The target was a small DUF1289 domain-containing protein from a Rhodospirillaceae bacterium. Its binding site combined a long loop, carrying both polar and hydrophobic side chains, with parts of two helical stretches. The binder was an antibody Fv.

Target sequence: MTTSSEINGALRRVVSPCAGVCVLHTESKLCLGCYRTIAEISHWQNMSATEQHRVMAKIAVRRAEDRCE

Starting Fv: VH: QVQLVQSGGEVKKPGASVKVSCKASGYSFSESLISWVRQAPGQGLEWMGWIIPVLGTTKYAQKVQGRVSMTIDTHTSTANMELRSLRSDDTAVYYCAKSPDGDEDDDPDSKKWVWGQGTTVTVSS VL: DVVMTQSPLSLPVTLGQPASISCRSSQSLLFRRGENYLSWFQQRPGQSPRRLIYKASNRLSGVPDRFSGSGSGTDFTLKISRVEAEDVGVYYCMQSPGDTYTFGGGTKVEIK

Structure prediction before any mutation:
Amino acid sequence: MTTSSEINGALRRVVSPCAGVCVLHTESKLCLGCYRTIAEISHWQNMSATEQHRVMAKIAVRRAEDRCE
Amino acid sequence: QVQLVQSGGEVKKPGASVKVSCKASGYSFSESLISWVRQAPGQGLEWMGWIIPVLGTTKYAQKVQGRVSMTIDTHTSTANMELRSLRSDDTAVYYCAKSPDGDEDDDPDSKKWVWGQGTTVTVSS
Amino acid sequence: DVVMTQSPLSLPVTLGQPASISCRSSQSLLFRRGENYLSWFQQRPGQSPRRLIYKASNRLSGVPDRFSGSGSGTDFTLKISRVEAEDVGVYYCMQSPGDTYTFGGGTKVEIK
């Protein structure tokens, strides 16, 4: 594996977090497969790497909230 | 501010199709979920389905699955609902409605639904 | 799918008296953050519906405080502490913890 040749110190763009199943939660407008909002999905390809990483942080919080039910 | 204006009423024969239009203004149409809800005379509200304009993704209620198509015209900010193979029990007022864009904020003003004026469809034998 | 059952279907009430409307779902409406995804809508005669309550107990802005919602899981109640003439109409509960919406059958509130 050649993972050590990846860019060190530079912020990389995020591979889409789509899990292949998009079930929309009607009240939060979240996809329950990837935990992005409709707006986040719509704008993803035009986001900077910094913006994408901010969304990934929100996704982590959303997932954690659902695990603690 | 947010406004949904629907097409006019229609009279149809059983077996025909009807298309109801809903023109949106005052908000970001492409990212908002639009629902269709109908109400037969003297009856309750029945959710028919929703569409997400920017994704084209739909979800239909089981009762109308296979007979309904929901589409979007992004140039005119218009949602369309087509119901096929009409029966007399499809006679109803058809509403389009915009539900809130999310629930992450705590503002109760942001939890309102906005409804169109309704479109009467009469299916007469 | 989720079945929503309201009772009573018709509720005649004397002005100034309390009213209570029951809604039962075939599945628990608990979901994210321990919230109950149940709403109450009001439809006055000749008007489009209006959301009164979201997440079982939270009033929308402009909804009088005589309206209150309660309940959890599968059993929910809308109460009007003192019915006024403007409260005449049909009330619907609605489930939304998933990717669909389902309205209850409605409860018609009318003055005696």

Every structure and every effect on binding described here was computed, and none was measured. Binder residues are marked HC (heavy chain) or LC (light chain), and unmarked residues belong to the target. Numbering runs sequentially along each chain and follows no antibody scheme. Each mutant was built from the current lead, initially the starting Fv, and compared with it.

The first mutant was HC P100V + LC Y37P. The backbone of HC P100, in CDR-H3, had hydrogen-bonded to target K29, while LC Y37, in CDR-L1, rested against H25 and E27. Predicted binding worsened. The mutant could not be placed reliably on the target, so its contacts were unreadable. Removing one proline and adding another may have reshaped both loops, but neither edit could be blamed separately.

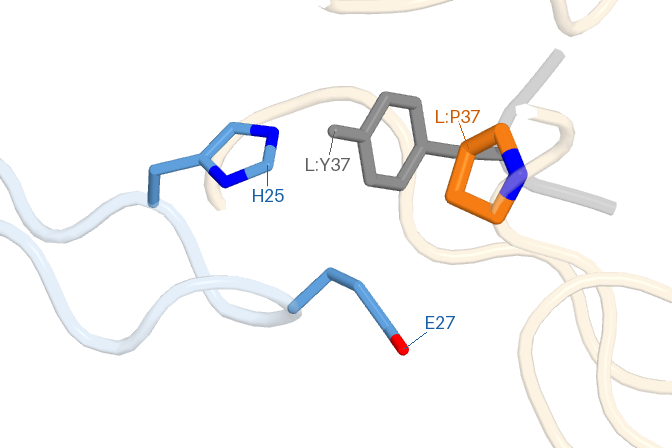
LC Y37P beside target H25 and E27, with the old side chain in gray, the new one in orange and target residues in blue. Here and below, any dashes link polar atoms that lie close in one sampled model; the text follows the consensus of the predictions, so the two can differ.

HC D101Y changed a CDR-H3 aspartate that only grazed target S28 and K29. The computed outcome, relative to the current lead, was a loss. No dependable binding arrangement emerged. Perhaps the ring was too bulky, or the negative charge had been useful near K29.

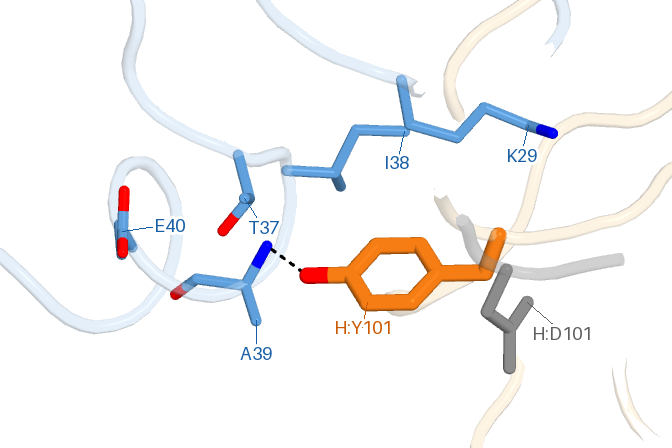
HC D101Y with target K29, T37, I38, A39 and E40.

In HC G102D + LC F31I, the glycine had just brushed target E27, S28 and K29, and the phenylalanine had lain against H25 and L32. The pair was predicted to destabilize the complex, and the Fv's position became uncertain. An aspartate near E27 could be repelled, and isoleucine lacks phenylalanine's flat face, so either edit might have been responsible.

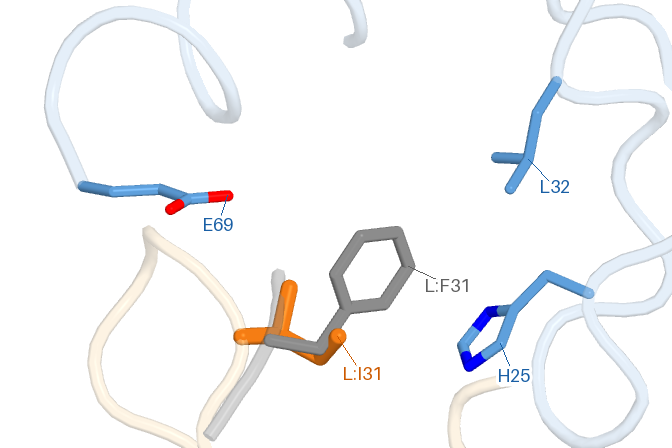
LC F31I, laid onto the earlier design's pose, with target H25, L32 and E69.

LC R32K altered an arginine that formed salt bridges with target E65 and D66 and leaned on D66. Modelled binding weakened, with no trustworthy geometry left to inspect. Since lysine preserved the charge, the position probably also depended on arginine's reach and its broad, hydrogen-bonding guanidinium group.

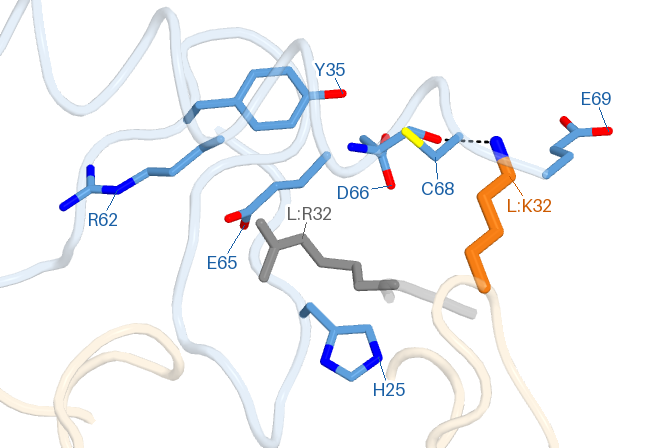
LC R32K with target H25, Y35, R62, E65, D66, C68 and E69.

LC S96Q replaced a CDR-L3 serine that nestled against target E27, hydrogen-bonded to it, and bonded through its backbone to T26. The predicted result was a loss against the current lead. The placement was again unresolved. Glutamine may have been too long for a spot so close to the target loop.

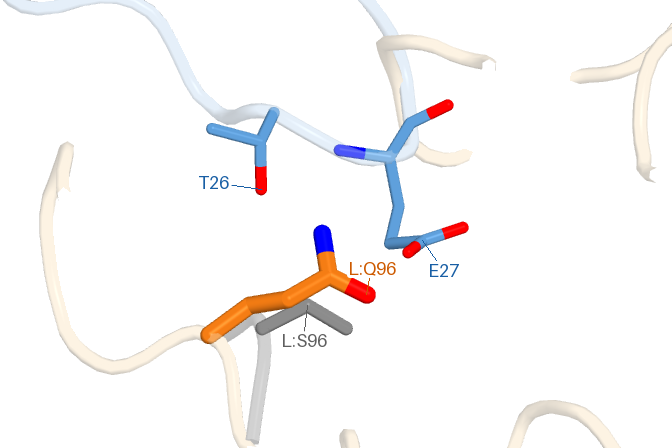
LC S96Q, laid onto the earlier design's pose, with target T26 and E27.

LC F31R + LC S96D removed both the ring lying on target H25 and L32 and the hydroxyl beside E27. Together, the edits destabilized the modelled complex and left no clear binding mode. A charge against hydrophobic L32 and an acid next to E27 were both plausible costs, which this mutant could not separate.

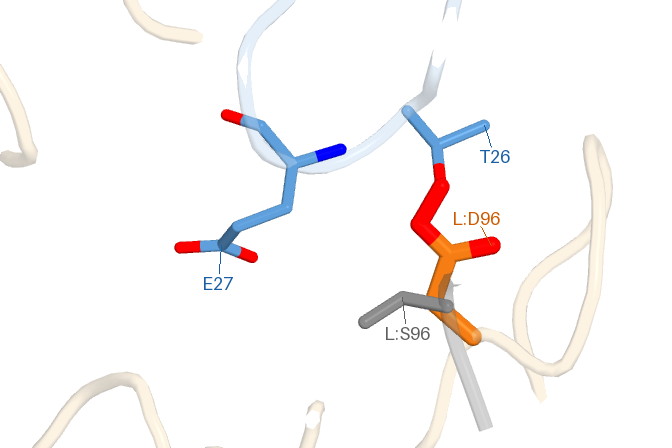
LC S96D with target T26 and E27.

HC E31N shortened and neutralized a CDR-H1 residue that touched target A39 and hydrogen-bonded to H43. Predicted binding held. The asparagine stayed against A39 and bonded to S42 instead, apparently trading one polar partner for a comparable one. The edit was not carried forward.

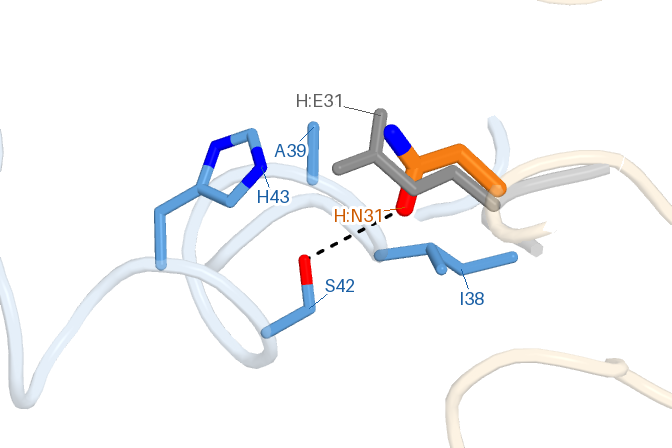
HC E31N with target I38, A39, S42 and H43.

HC G102Y put an aromatic side chain on the glycine that skimmed target E27, S28 and K29. The computed outcome was a gain, and this mutant became the current lead. The tyrosine settled against target L30, T37 and R62 and hydrogen-bonded to R62. Neighboring HC D103 lost its packing with E27 and S28, while CDR-L3 added hydrogen bonds to H25, T26 and K29. The ring probably covered surface that glycine could not reach, something the small, charged aspartate tried earlier was poorly suited to do.

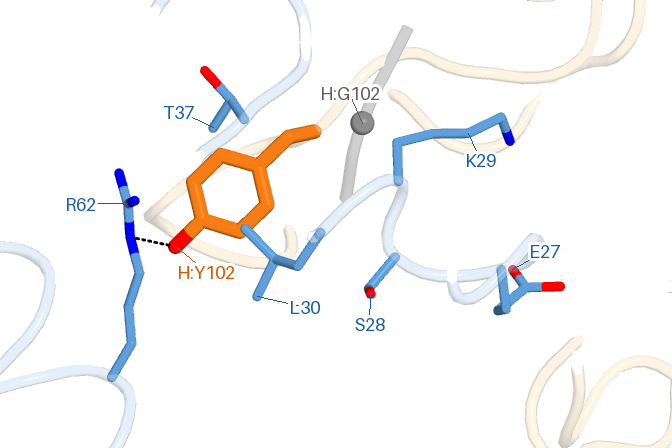
HC G102Y with target E27, S28, K29, L30, T37 and R62.

LC G98H changed a CDR-L3 glycine whose backbone hydrogen-bonded to target T26. The complex was predicted to be about as stable as before, so the edit was set aside. Histidine kept those bonds, as might be expected when the main chain does the work. Elsewhere, LC S96 gained a backbone bond to T26 but lost its packing with E27, and HC W50 came away from L24.

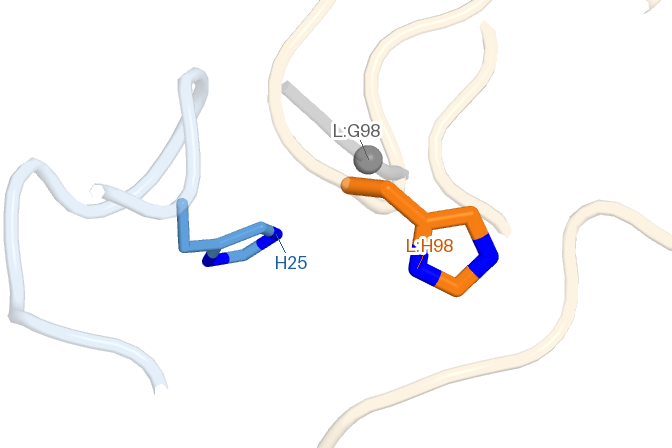
LC G98H beside target H25.

LC L30R replaced a CDR-L1 leucine that had no consistent contact with the target. Predicted binding improved, and the edit joined HC G102Y in the current lead. The arginine made no lasting contact either, so the contacts did not explain the gain. Longer-range attraction to the target's acidic residues, or a shift in loop shape, remained a guess.

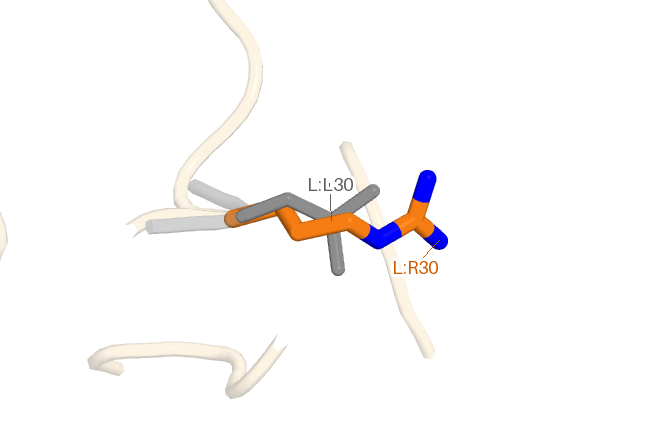
LC L30R, with no target residue close enough to be drawn.

HC Y102S exchanged the tyrosine that sat against target L30, T37 and R62, and hydrogen-bonded to R62, for a much smaller alcohol. Against the current lead, the modelled outcome was a loss. Serine bonded only to the backbone of S28. HC D103 returned to E27 and S28, but HC E104 lost its salt bridge to R62, LC R33 its packing with E65, and LC S96 its bond to H25. A hydroxyl alone seemed unable to replace the ring's size and reach.

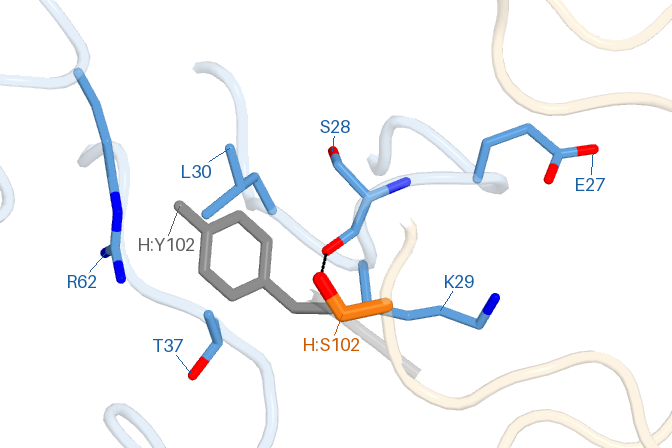
HC Y102S with target E27, S28, K29, L30, T37 and R62.

Next came LC R32F + LC S96D. In the current lead, the arginine hydrogen-bonded to target S28 and formed a close salt bridge with D66, while the serine engaged H25 and E27. The pair was predicted to destabilize the complex severely. Yet phenylalanine lay against target L30, Y35, R62 and D66, and aspartate touched H25, T26 and E27, with hydrogen bonds along that stretch. Plentiful contacts evidently did not ensure suitable chemistry. Losing the salt bridge and crowding an acid against E27 were the likely costs, in unknown proportion.

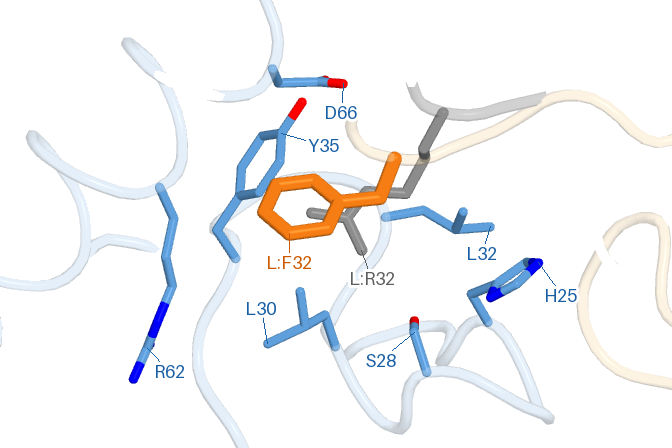
LC R32F with target H25, S28, L30, L32, Y35, R62 and D66.

LC F31K changed only the phenylalanine resting on target H25 and L32. Computed binding worsened sharply, and the Fv no longer had a well-defined position. This isolated a residue previously edited only in pairs. With the isoleucine and arginine mutants also scoring poorly in prediction, the patch appeared to prefer a flat aromatic surface.

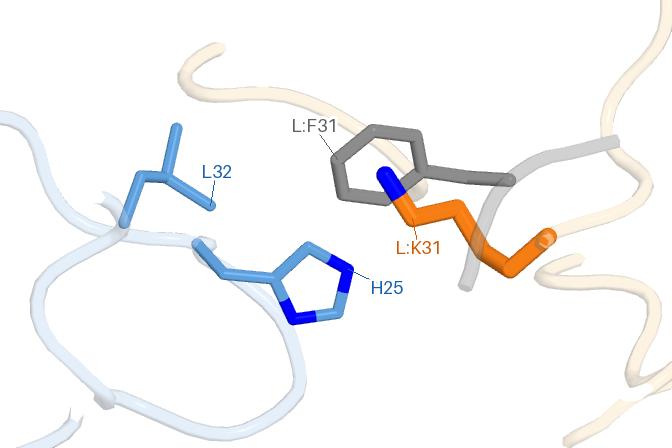
LC F31K with target H25 and L32.

HC L33V + LC P97L altered a CDR-H1 leucine that touched target K29 and a CDR-L3 proline whose backbone bonded to H25. The predicted outcome was a gain, and both edits entered the current lead. Each new residue kept its predecessor's contact. HC L55 came against S42 and LC S96 added a backbone bond to T26, while HC W50 left T26 and HC Y102 left R62. A subtle reseating of the Fv may have helped, though neither edit could be credited alone.

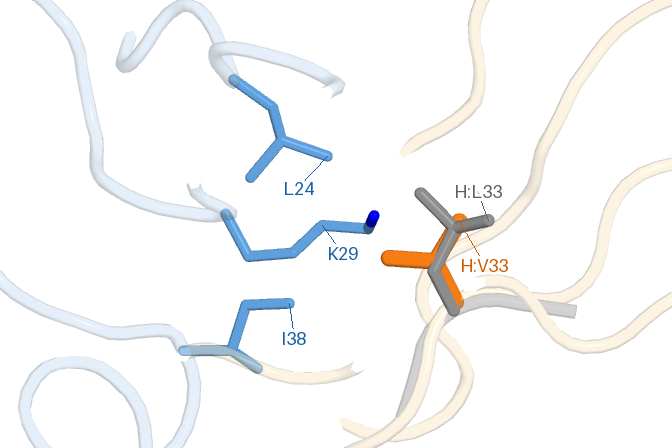
HC L33V with target L24, K29 and I38.

HC S30R changed a CDR-H1 serine with no persistent target contact. It left the modelled complex about as stable as before and was not kept. The arginine also found no partner, suggesting that extra positive charge was not useful everywhere.

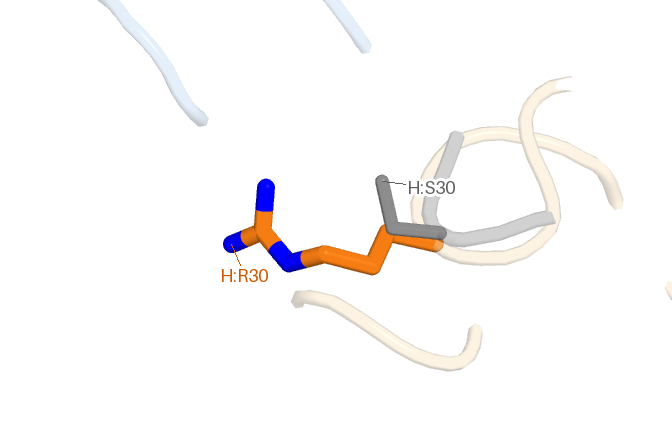
HC S30R, with no target residue close enough to be drawn.

The best design overall carried HC L33V + HC G102Y + LC L30R + LC P97L. It was predicted to bind far better than the starting Fv, with moderate confidence in its interface.

Final Fv: VH: QVQLVQSGGEVKKPGASVKVSCKASGYSFSESVISWVRQAPGQGLEWMGWIIPVLGTTKYAQKVQGRVSMTIDTHTSTANMELRSLRSDDTAVYYCAKSPDYDEDDDPDSKKWVWGQGTTVTVSS VL: DVVMTQSPLSLPVTLGQPASISCRSSQSLRFRRGENYLSWFQQRPGQSPRRLIYKASNRLSGVPDRFSGSGSGTDFTLKISRVEAEDVGVYYCMQSLGDTYTFGGGTKVEIK

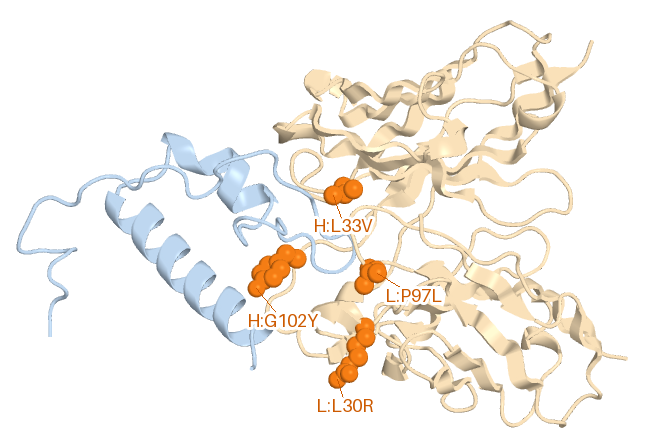
The whole final complex, with the target in pale blue, the binder in pale orange and side chains that differ from the start as orange spheres.

For this target, the predictions favored aromatic cover on two patches: phenylalanine at LC 31 over target H25 and L32, and tyrosine at HC 102 over target L30 and T37. The tyrosine's bond to R62 appeared dispensable. They also favored arginine at LC 32 facing D66, accompanied by the untested salt bridges from LC R33 to E65 and D66 and from LC R51 to E27. CDR-L3 held H25 and T26 largely through its backbone, which probably explained the tolerance for new side chains at LC 97 and 98, whereas LC 96 did best as a small, neutral serine. HC S99 and HC P100 hydrogen-bonded to K29, and hydrophobic CDR-H2 residues covered L24, I38, I41 and S42. Away from direct contact, arginine was favored at LC 30 for unclear reasons.

The predictions argued against giving up either aromatic ring, treating lysine as a substitute for LC R32, lengthening LC S96, or putting tyrosine at HC 101. With less certainty, because the edits came in pairs, they also discouraged placing acids beside target E27 and altering HC P100 or LC Y37.